User: What is the target?

Reply: A phage-related protein from Bordetella, possibly just one domain of it. The site is a largely helical surface mixing hydrophobic patches with positively charged side chains.

User: The target sequence is: MPFRPPLHLSELRAIQDRNPGNEDMLALLWEIKRLQSLVIRLNQVLPEMHRPTGVLGPAFDALAEQVPKEPCVTEISMRTIEVAAALARQAKQ

The starting design, a 76-residue minibinder, is: GEEEEEEERKEEIEIGEKVLKTLLKEAEEYKKRREEAEEKGKTEKEYEKYMELEDKEHVTLNAIILVRKALRKLRA

A model of the two together, with the target as the first chain:
């Protein structure tokens, strides 16, 4: 059975905003952020890892395909480009 | 001409190297500040500071990866 579509940052923030003072909700959102940070780190290291041989190869392939598509990864891509471009402009001066 | 193109490529490499040096310094600074915030963090305000610094560290590391790839292509 497929999972529901992944939640984007704007939707997570909307959930937080409409549940002010809900400590259980806040705890879950912080846990989600912790896990998203692991996914972002995995995206950074996966291109440098060797694909395992044998039965784990397909699992590696699935991670390599899915991780770059995660909202937490794609949402920082524009910020990354902006940071690099800004520093390049500064270095040209 | 060919000489102008080679000089532009060398300039692009020099710019990329300056950017990479800055990014490496910034990444180390964000890491240190994040670790300091982690040691202090027990309040919601301090936890939010930790998350802000972690996000900046992630973006900076991604930018390092991007610039390193661009430099490898230019130097090939």
């Amino acid at each position: 059975m497929p999972f529901r579509p992944p939640l984007h940052l704007s939707e997570l923030r909307a959930i937080q905003d409409r549940n002010p003072g809900n400590e259980d909700m806040l705890a879950l959102l912080w846990e989600i952020k912790r896990l998203q940070s692991l996914v972002i780190r995995l995206n950074q290291v996966l291109p440098e890892m060797h694909r395992p041989t044998g039965v784990l190869g397909p699992a590696f392939d699935a991670l390599a395909e899915q991780v770059p598509k995660e909202p937490c990864v794609t949402e920082i891509s524009m910020r990354t480009i902006e940071v690099a471009a800004a520093l390049a402009r500064q270095a040209k001066q | 001409g060919e000489e102008e193109e080679e000089e532009e490529r060398k300039e692009e490499i020099e710019i990329g190297e300056k950017v990479l040096k800055t990014l490496l310094k910034e990444a180390e600074e964000y890491k240190k500040r994040r670790e300091e915030a982690e040691e202090k963090g027990k309040t919601e305000k301090e936890y939010e500071k930790y998350m802000e610094l972690e996000d900046k560290e992630h973006v900076t590391l991604n930018a390092i990866i991007l610039v390193r790839k661009a430099l490898r292509k230019l130097r090939a």

How are edits judged?

Reply: Each mutant is compared with the reference, the best design so far. All structures and binding outcomes here are computed, not measured.

User: Binder Tyr47 rests against target Trp30. Is Y47F favourable or unfavourable for binding?

Reply: Strongly unfavourable, by prediction. Phe47 touches target Gln16, Leu26, Leu29, Trp30 and Lys33, while binder Met51 leaves Trp30. The pose shifts, but these contacts don't explain the drop.

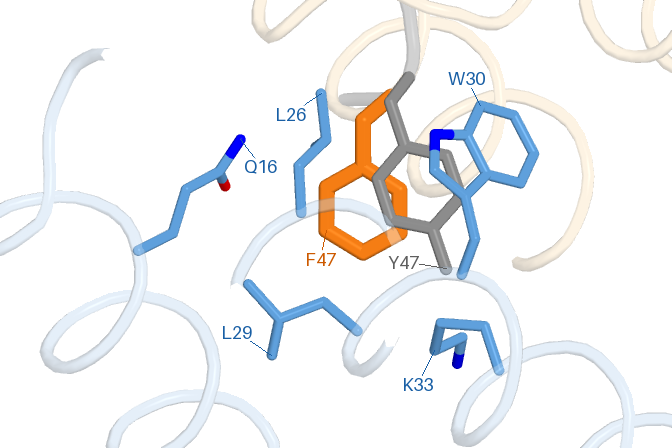
Y47F near target Leu26, Trp30 and Lys33, with the old side chain in gray (overlaid on the new pose), the new in orange and target residues in blue. Each close-up shows one of several predicted models, with close polar atoms joined by dashes; the description keeps to bonds found in a majority of the models.

User: Binder Lys56 grazes target Arg79. Would K56D change binding?

Reply: Yes, it is predicted to bind more strongly. Asp56 forms a salt bridge with Arg79, probably turning repulsion into attraction. This mutant becomes the reference.

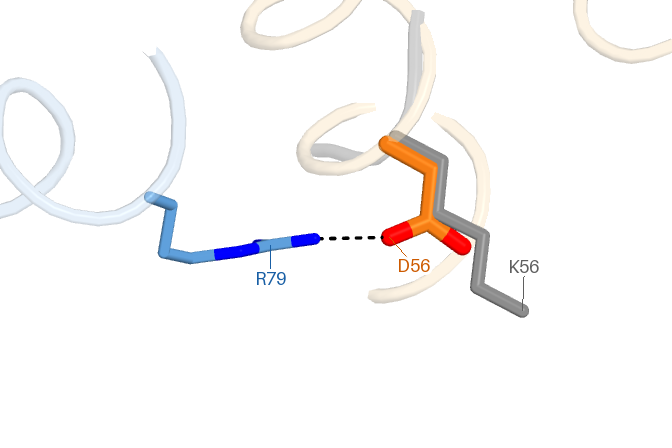
K56D beside target Arg79.

User: Binder His58 lies against target Ile40 and Arg41, with a backbone hydrogen bond to Gln44. What happens with H58K?

Reply: Predicted binding decreases. Lys58 keeps those contacts and adds target Ser37, but its positive charge sits near Arg41, the likely cost.

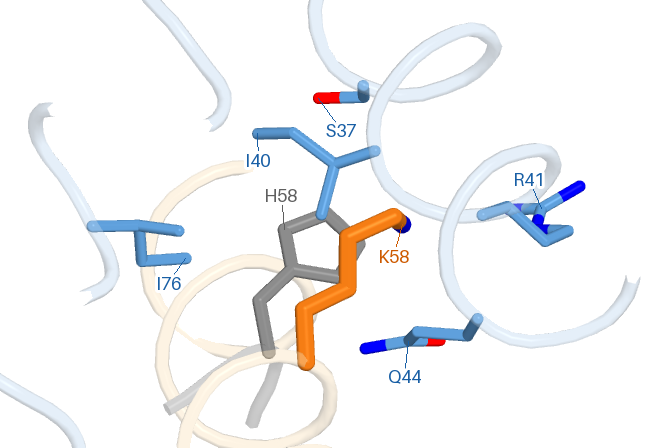
H58K among target Ser37, Ile40, Arg41 and Gln44.

User: On the binder's first helix, Val19 touches target Leu87 and Ala88, and Leu23 touches Leu87. Is V19W+L23N a gain, a loss or neutral?

Reply: A large predicted loss. Trp19 holds only Leu87, Asn23 has no lasting contact, and binder Ile15 and Lys18 come off the target. Added bulk, lost hydrophobic surface or both may be responsible.

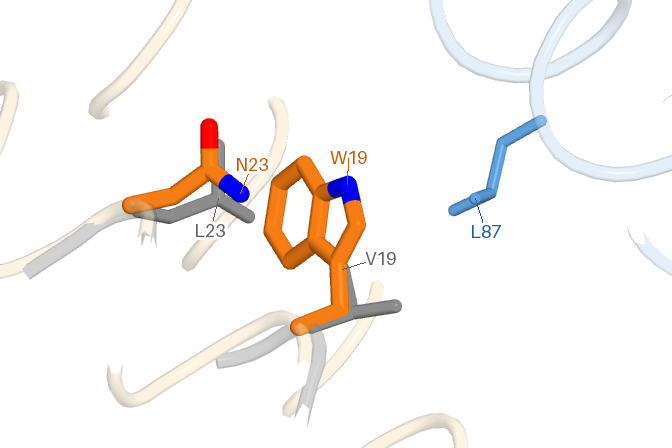
V19W+L23N near target Leu87, with the old binder overlaid on the new pose.

User: Back at binder His58, beside target Ile40 and Arg41, can I order H58F without losing binding?

Reply: Yes, predicted binding holds steady. Phe58 meets target Ser37, Ile40, Arg41 and Ile76, without the backbone bond to Gln44. An uncharged ring seems tolerated, but the reference stays.

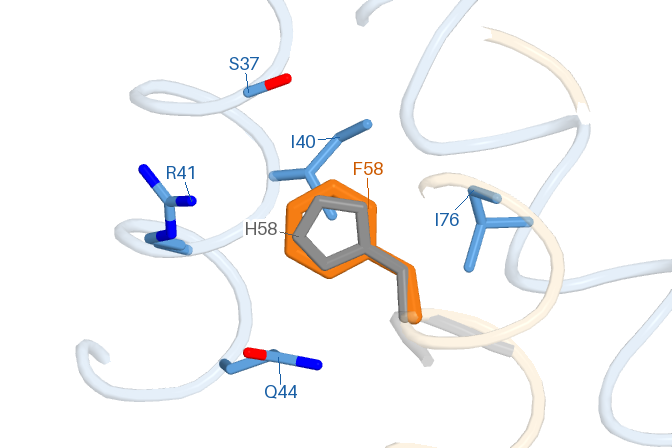
H58F among target Ser37, Ile40, Arg41 and Ile76.

User: Binder Val59 nestles against target Ile76, Arg79 and Val83. Following V59T, how does the mutant compare?

Reply: It is predicted to bind worse. Thr59 hydrogen-bonds to Arg79 and keeps Val83 but loses Ile76. A hydroxyl probably suits this greasy spot less than a methyl.

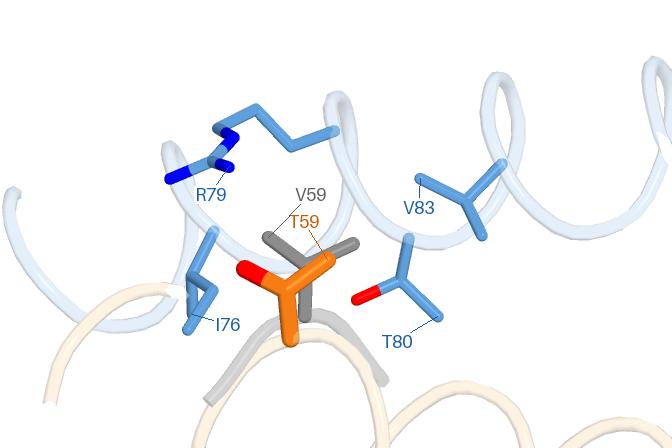
V59T by target Ile76, Arg79 and Val83.

User: Binder Lys18 touches target Ala91, and binder Leu61 touches target Gln44. Is K18Y+L61F favourable?

Reply: Unfavourable, by prediction. Both rings keep the same partners. Binder Tyr50 gains target Trp30, and binder His58 loses its backbone bond to Gln44. Neither edit can be blamed individually.

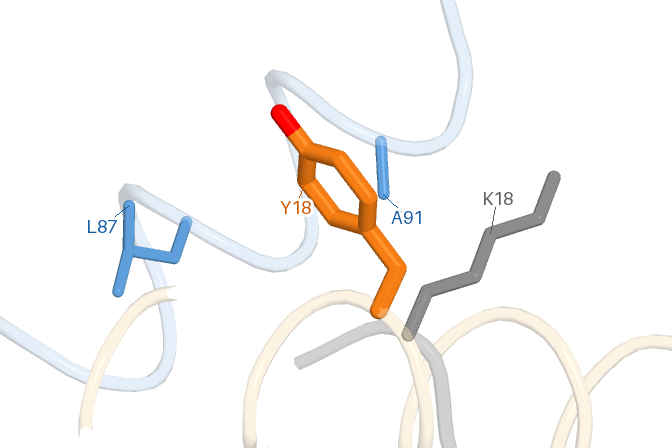
K18Y near target Leu87 and Ala91.

User: Binder Thr43, in the loop, has no stable target contact, and Met51 touches target Lys33. Would T43G+M51R change binding?

Reply: Yes, stronger binding is predicted, and this becomes the reference. Arg51 lies against target Leu9 and Lys33 and hydrogen-bonds to Gln36, while Gly43 brushes Leu26 and Trp30. Binder Lys42 gains a backbone hydrogen bond to Trp30, and binder Glu44 bonds to the backbone of target Gly21. Glycine may help the loop settle while arginine adds reach, but their shares are unknown.

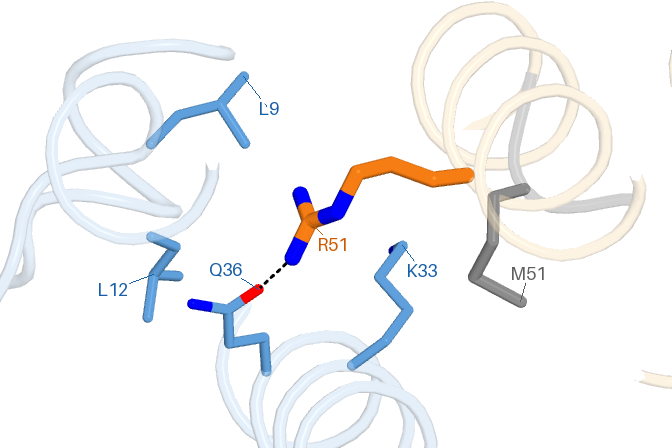
M51R among target Leu9, Leu12, Lys33 and Gln36.

User: Binder Glu4, early in the first helix, stays clear of the target. What happens with E4K?

Reply: Predicted binding stays put. Lys4 also makes no contact, so the charge reversal is probably too remote to matter.

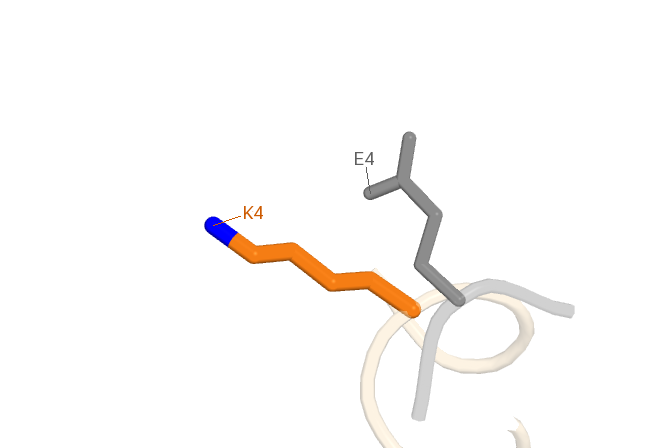
E4K, with no target residue close enough to draw.

User: Binder Ile15 touches target Ala88 and Lys92, and Tyr47 now meets target Gln16, Leu26, Leu29 and Trp30. Is I15V+Y47F a gain, a loss or neutral?

Reply: Neutral, as modelled. Val15 keeps both partners and Phe47 adds target Lys33, though binder Glu48 loses its salt bridge to target Arg13, and binder Arg51 its bond to Gln36. Preserved hydrophobic packing may be enough.

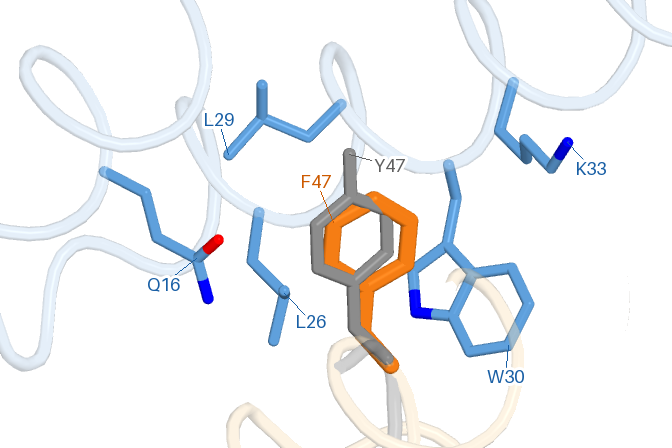
Y47F among target Gln16, Leu26, Leu29, Trp30 and Lys33.

User: Binder His58 now touches target Ile40 and Ile76. Can I order H58A without losing binding?

Reply: Yes, binding is expected to hold. Ala58 keeps Ile76 and makes a backbone hydrogen bond to target Gln44, so the ring appears dispensable.

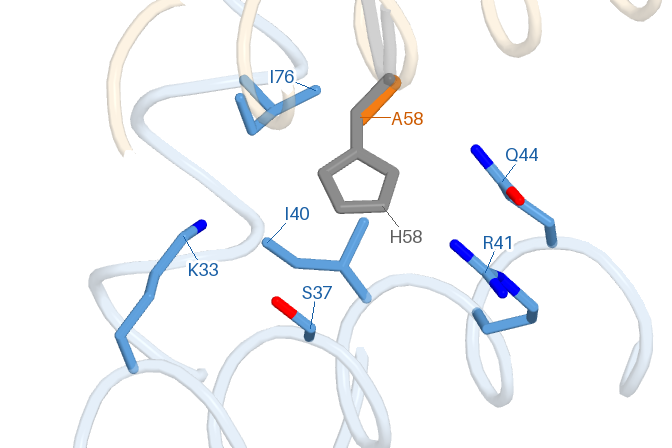
H58A near target Ile40, Gln44 and Ile76.

User: Binder Glu54 salt-bridges target Lys33 and hydrogen-bonds to Ser37, while Val59 meets target Ile76, Arg79 and Val83. How does E54D+V59Y compare?

Reply: It is predicted to bind far worse. Asp54 keeps its bonds, but Tyr59 loses Val83, and binder Lys18, Glu44 and Tyr47 shed contacts. Tyrosine may be too bulky, though the shorter acid could also contribute.

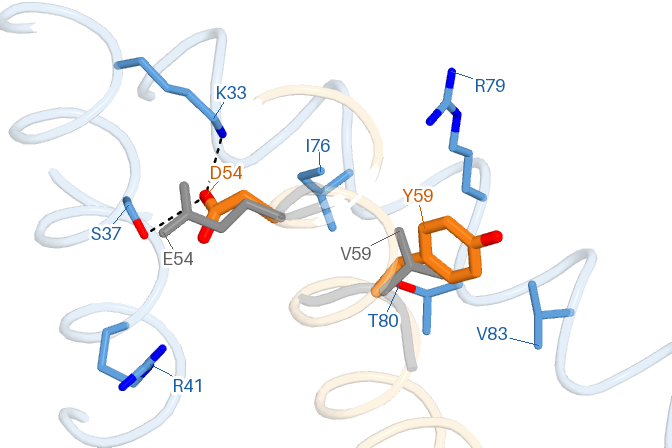
E54D+V59Y near target Lys33, Ser37, Ile76, Arg79 and Val83.

User: Binder Thr22 leans on target Leu87. Is T22G favourable?

Reply: Unfavourable, by prediction. Gly22 loses Leu87, and binder Ile15 and Lys18 detach too. Glycine removes packing surface and may loosen the helix.

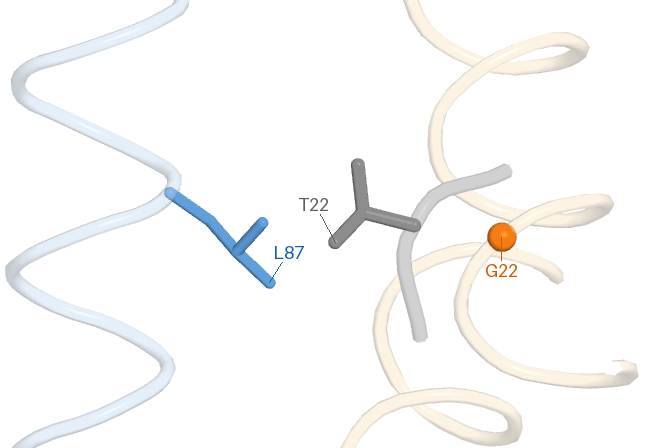
T22G beside target Leu87.

User: Binder His58 touches target Ile40 and Ile76, while Val67 has no regular target contact. Would H58A+V67T change binding?

Reply: No, essentially no difference is predicted. Ala58 behaves as before, and Thr67 stays off the interface, which probably makes it harmless.

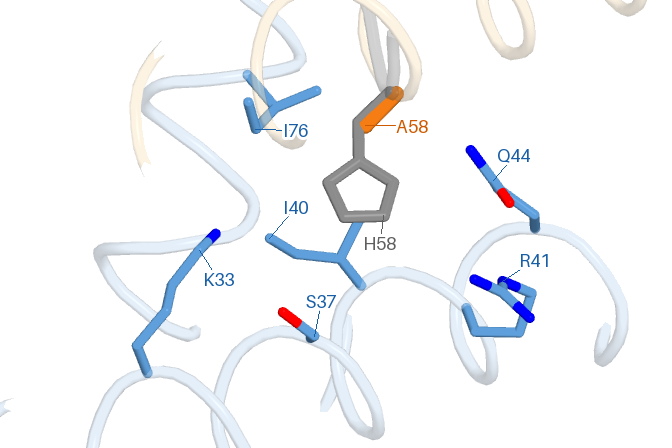
H58A near target Ile40, Gln44 and Ile76.

User: Binder Glu46 skims target Trp30, and Arg51 contacts target Leu9, Lys33 and Gln36. What happens with E46L+R51Q?

Reply: Predicted binding falls sharply. Leu46 finds no partner, and Gln51 touches Trp30 and Lys33 but misses Leu9 and Gln36. Binder Lys42 loses Trp30, and binder Glu48 loses target Arg13. Arginine's lost reach is a plausible cause, but neither edit is isolated.

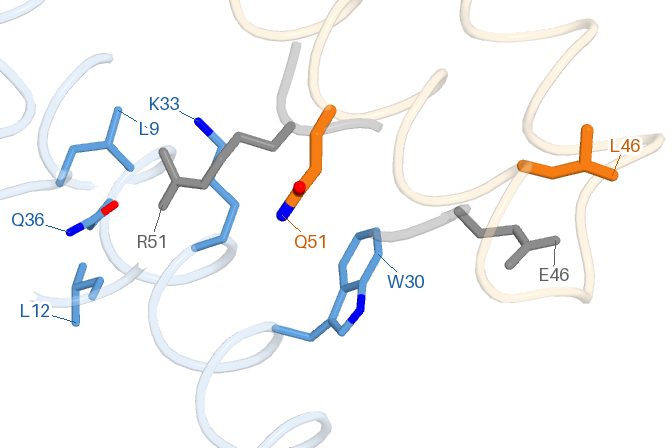
E46L+R51Q near target Leu9, Trp30, Lys33 and Gln36.

User: Binder Tyr47 sits against target Gln16, Leu26, Leu29 and Trp30. On this reference, is Y47F alone a gain, a loss or neutral?

Reply: Neutral, by prediction. Phe47 keeps those partners and adds target Lys33, while binder Arg51 trades target Gln36 for Gln16 and binder Glu48 again loses Arg13. The same edit was costly in the starting design, so its effect apparently depends on the surrounding residues.

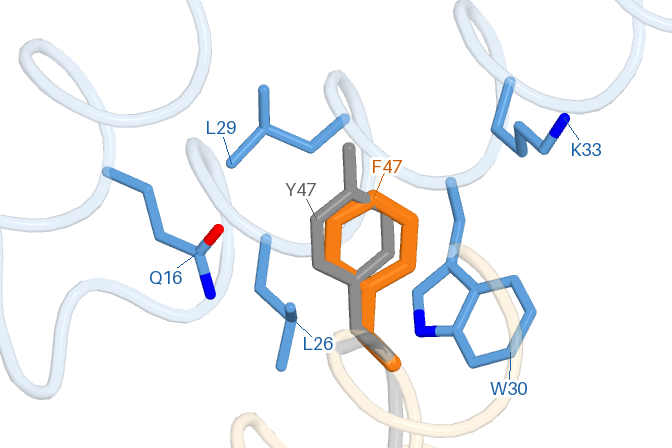
Y47F among target Gln16, Leu26, Leu29, Trp30 and Lys33.

User: Binder Ile15 rests on target Ala88 and Lys92. Can I order I15Q without losing binding?

Reply: No, predicted binding drops. Gln15 holds neither partner, and binder Lys18, Val19 and Thr22 lose contacts too. Since valine was tolerated alongside Y47F, this position probably needs a nonpolar side chain.

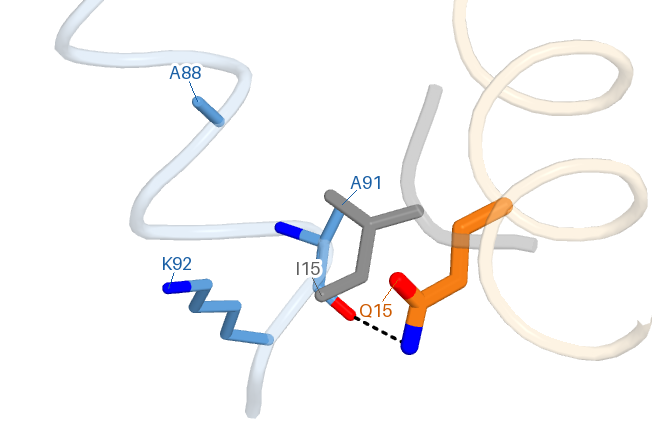
I15Q near target Ala88, Ala91 and Lys92.

User: Which design is best overall?

Reply: The one carrying T43G+M51R+K56D, predicted to bind far better than the start, with a confidently modelled interface.

Its sequence is: GEEEEEEERKEEIEIGEKVLKTLLKEAEEYKKRREEAEEKGKGEKEYEKYRELEDDEHVTLNAIILVRKALRKLRA

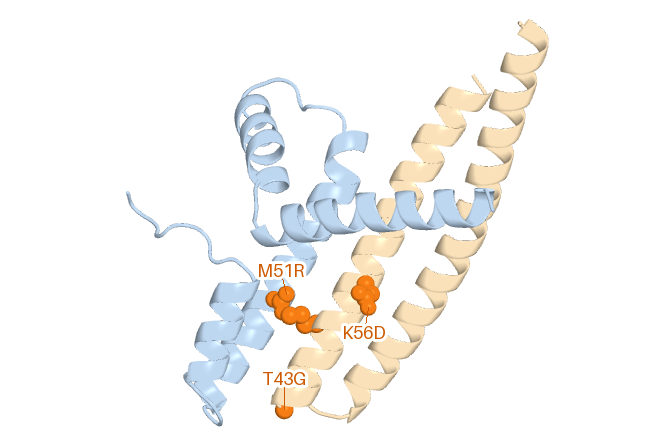
The final complex, with the target pale blue, the binder pale orange and side chains that differ from the start as orange spheres.

User: What does this target want from a binder?

Reply: The predictions favor Ile or Val at binder position 15, with Val19, Thr22 and Leu23, packing along the target's Leu87 to Lys92 stretch. They also favor compact, nonpolar Val59 against target Ile76 and Val83.

The binder's acids complement the target's positive charges: Asp56 pairs with Arg79, Glu54 and Asp55 with Lys33, and Glu48 with Arg13, though that last bridge appears expendable. Binder Gly43 and Arg51 are favored together, with Arg51 reaching target Leu9 and Gln36. With them in place, either Tyr or Phe serves at binder position 47, beside target Trp30. Binder position 58 accepts His, Phe or Ala.

The predictions argue against lysine at binder positions 56 and 58, glutamine at 15, glycine at 22 and threonine at 59. V19W+L23N, K18Y+L61F, E54D+V59Y and E46L+R51Q are disfavored as pairs.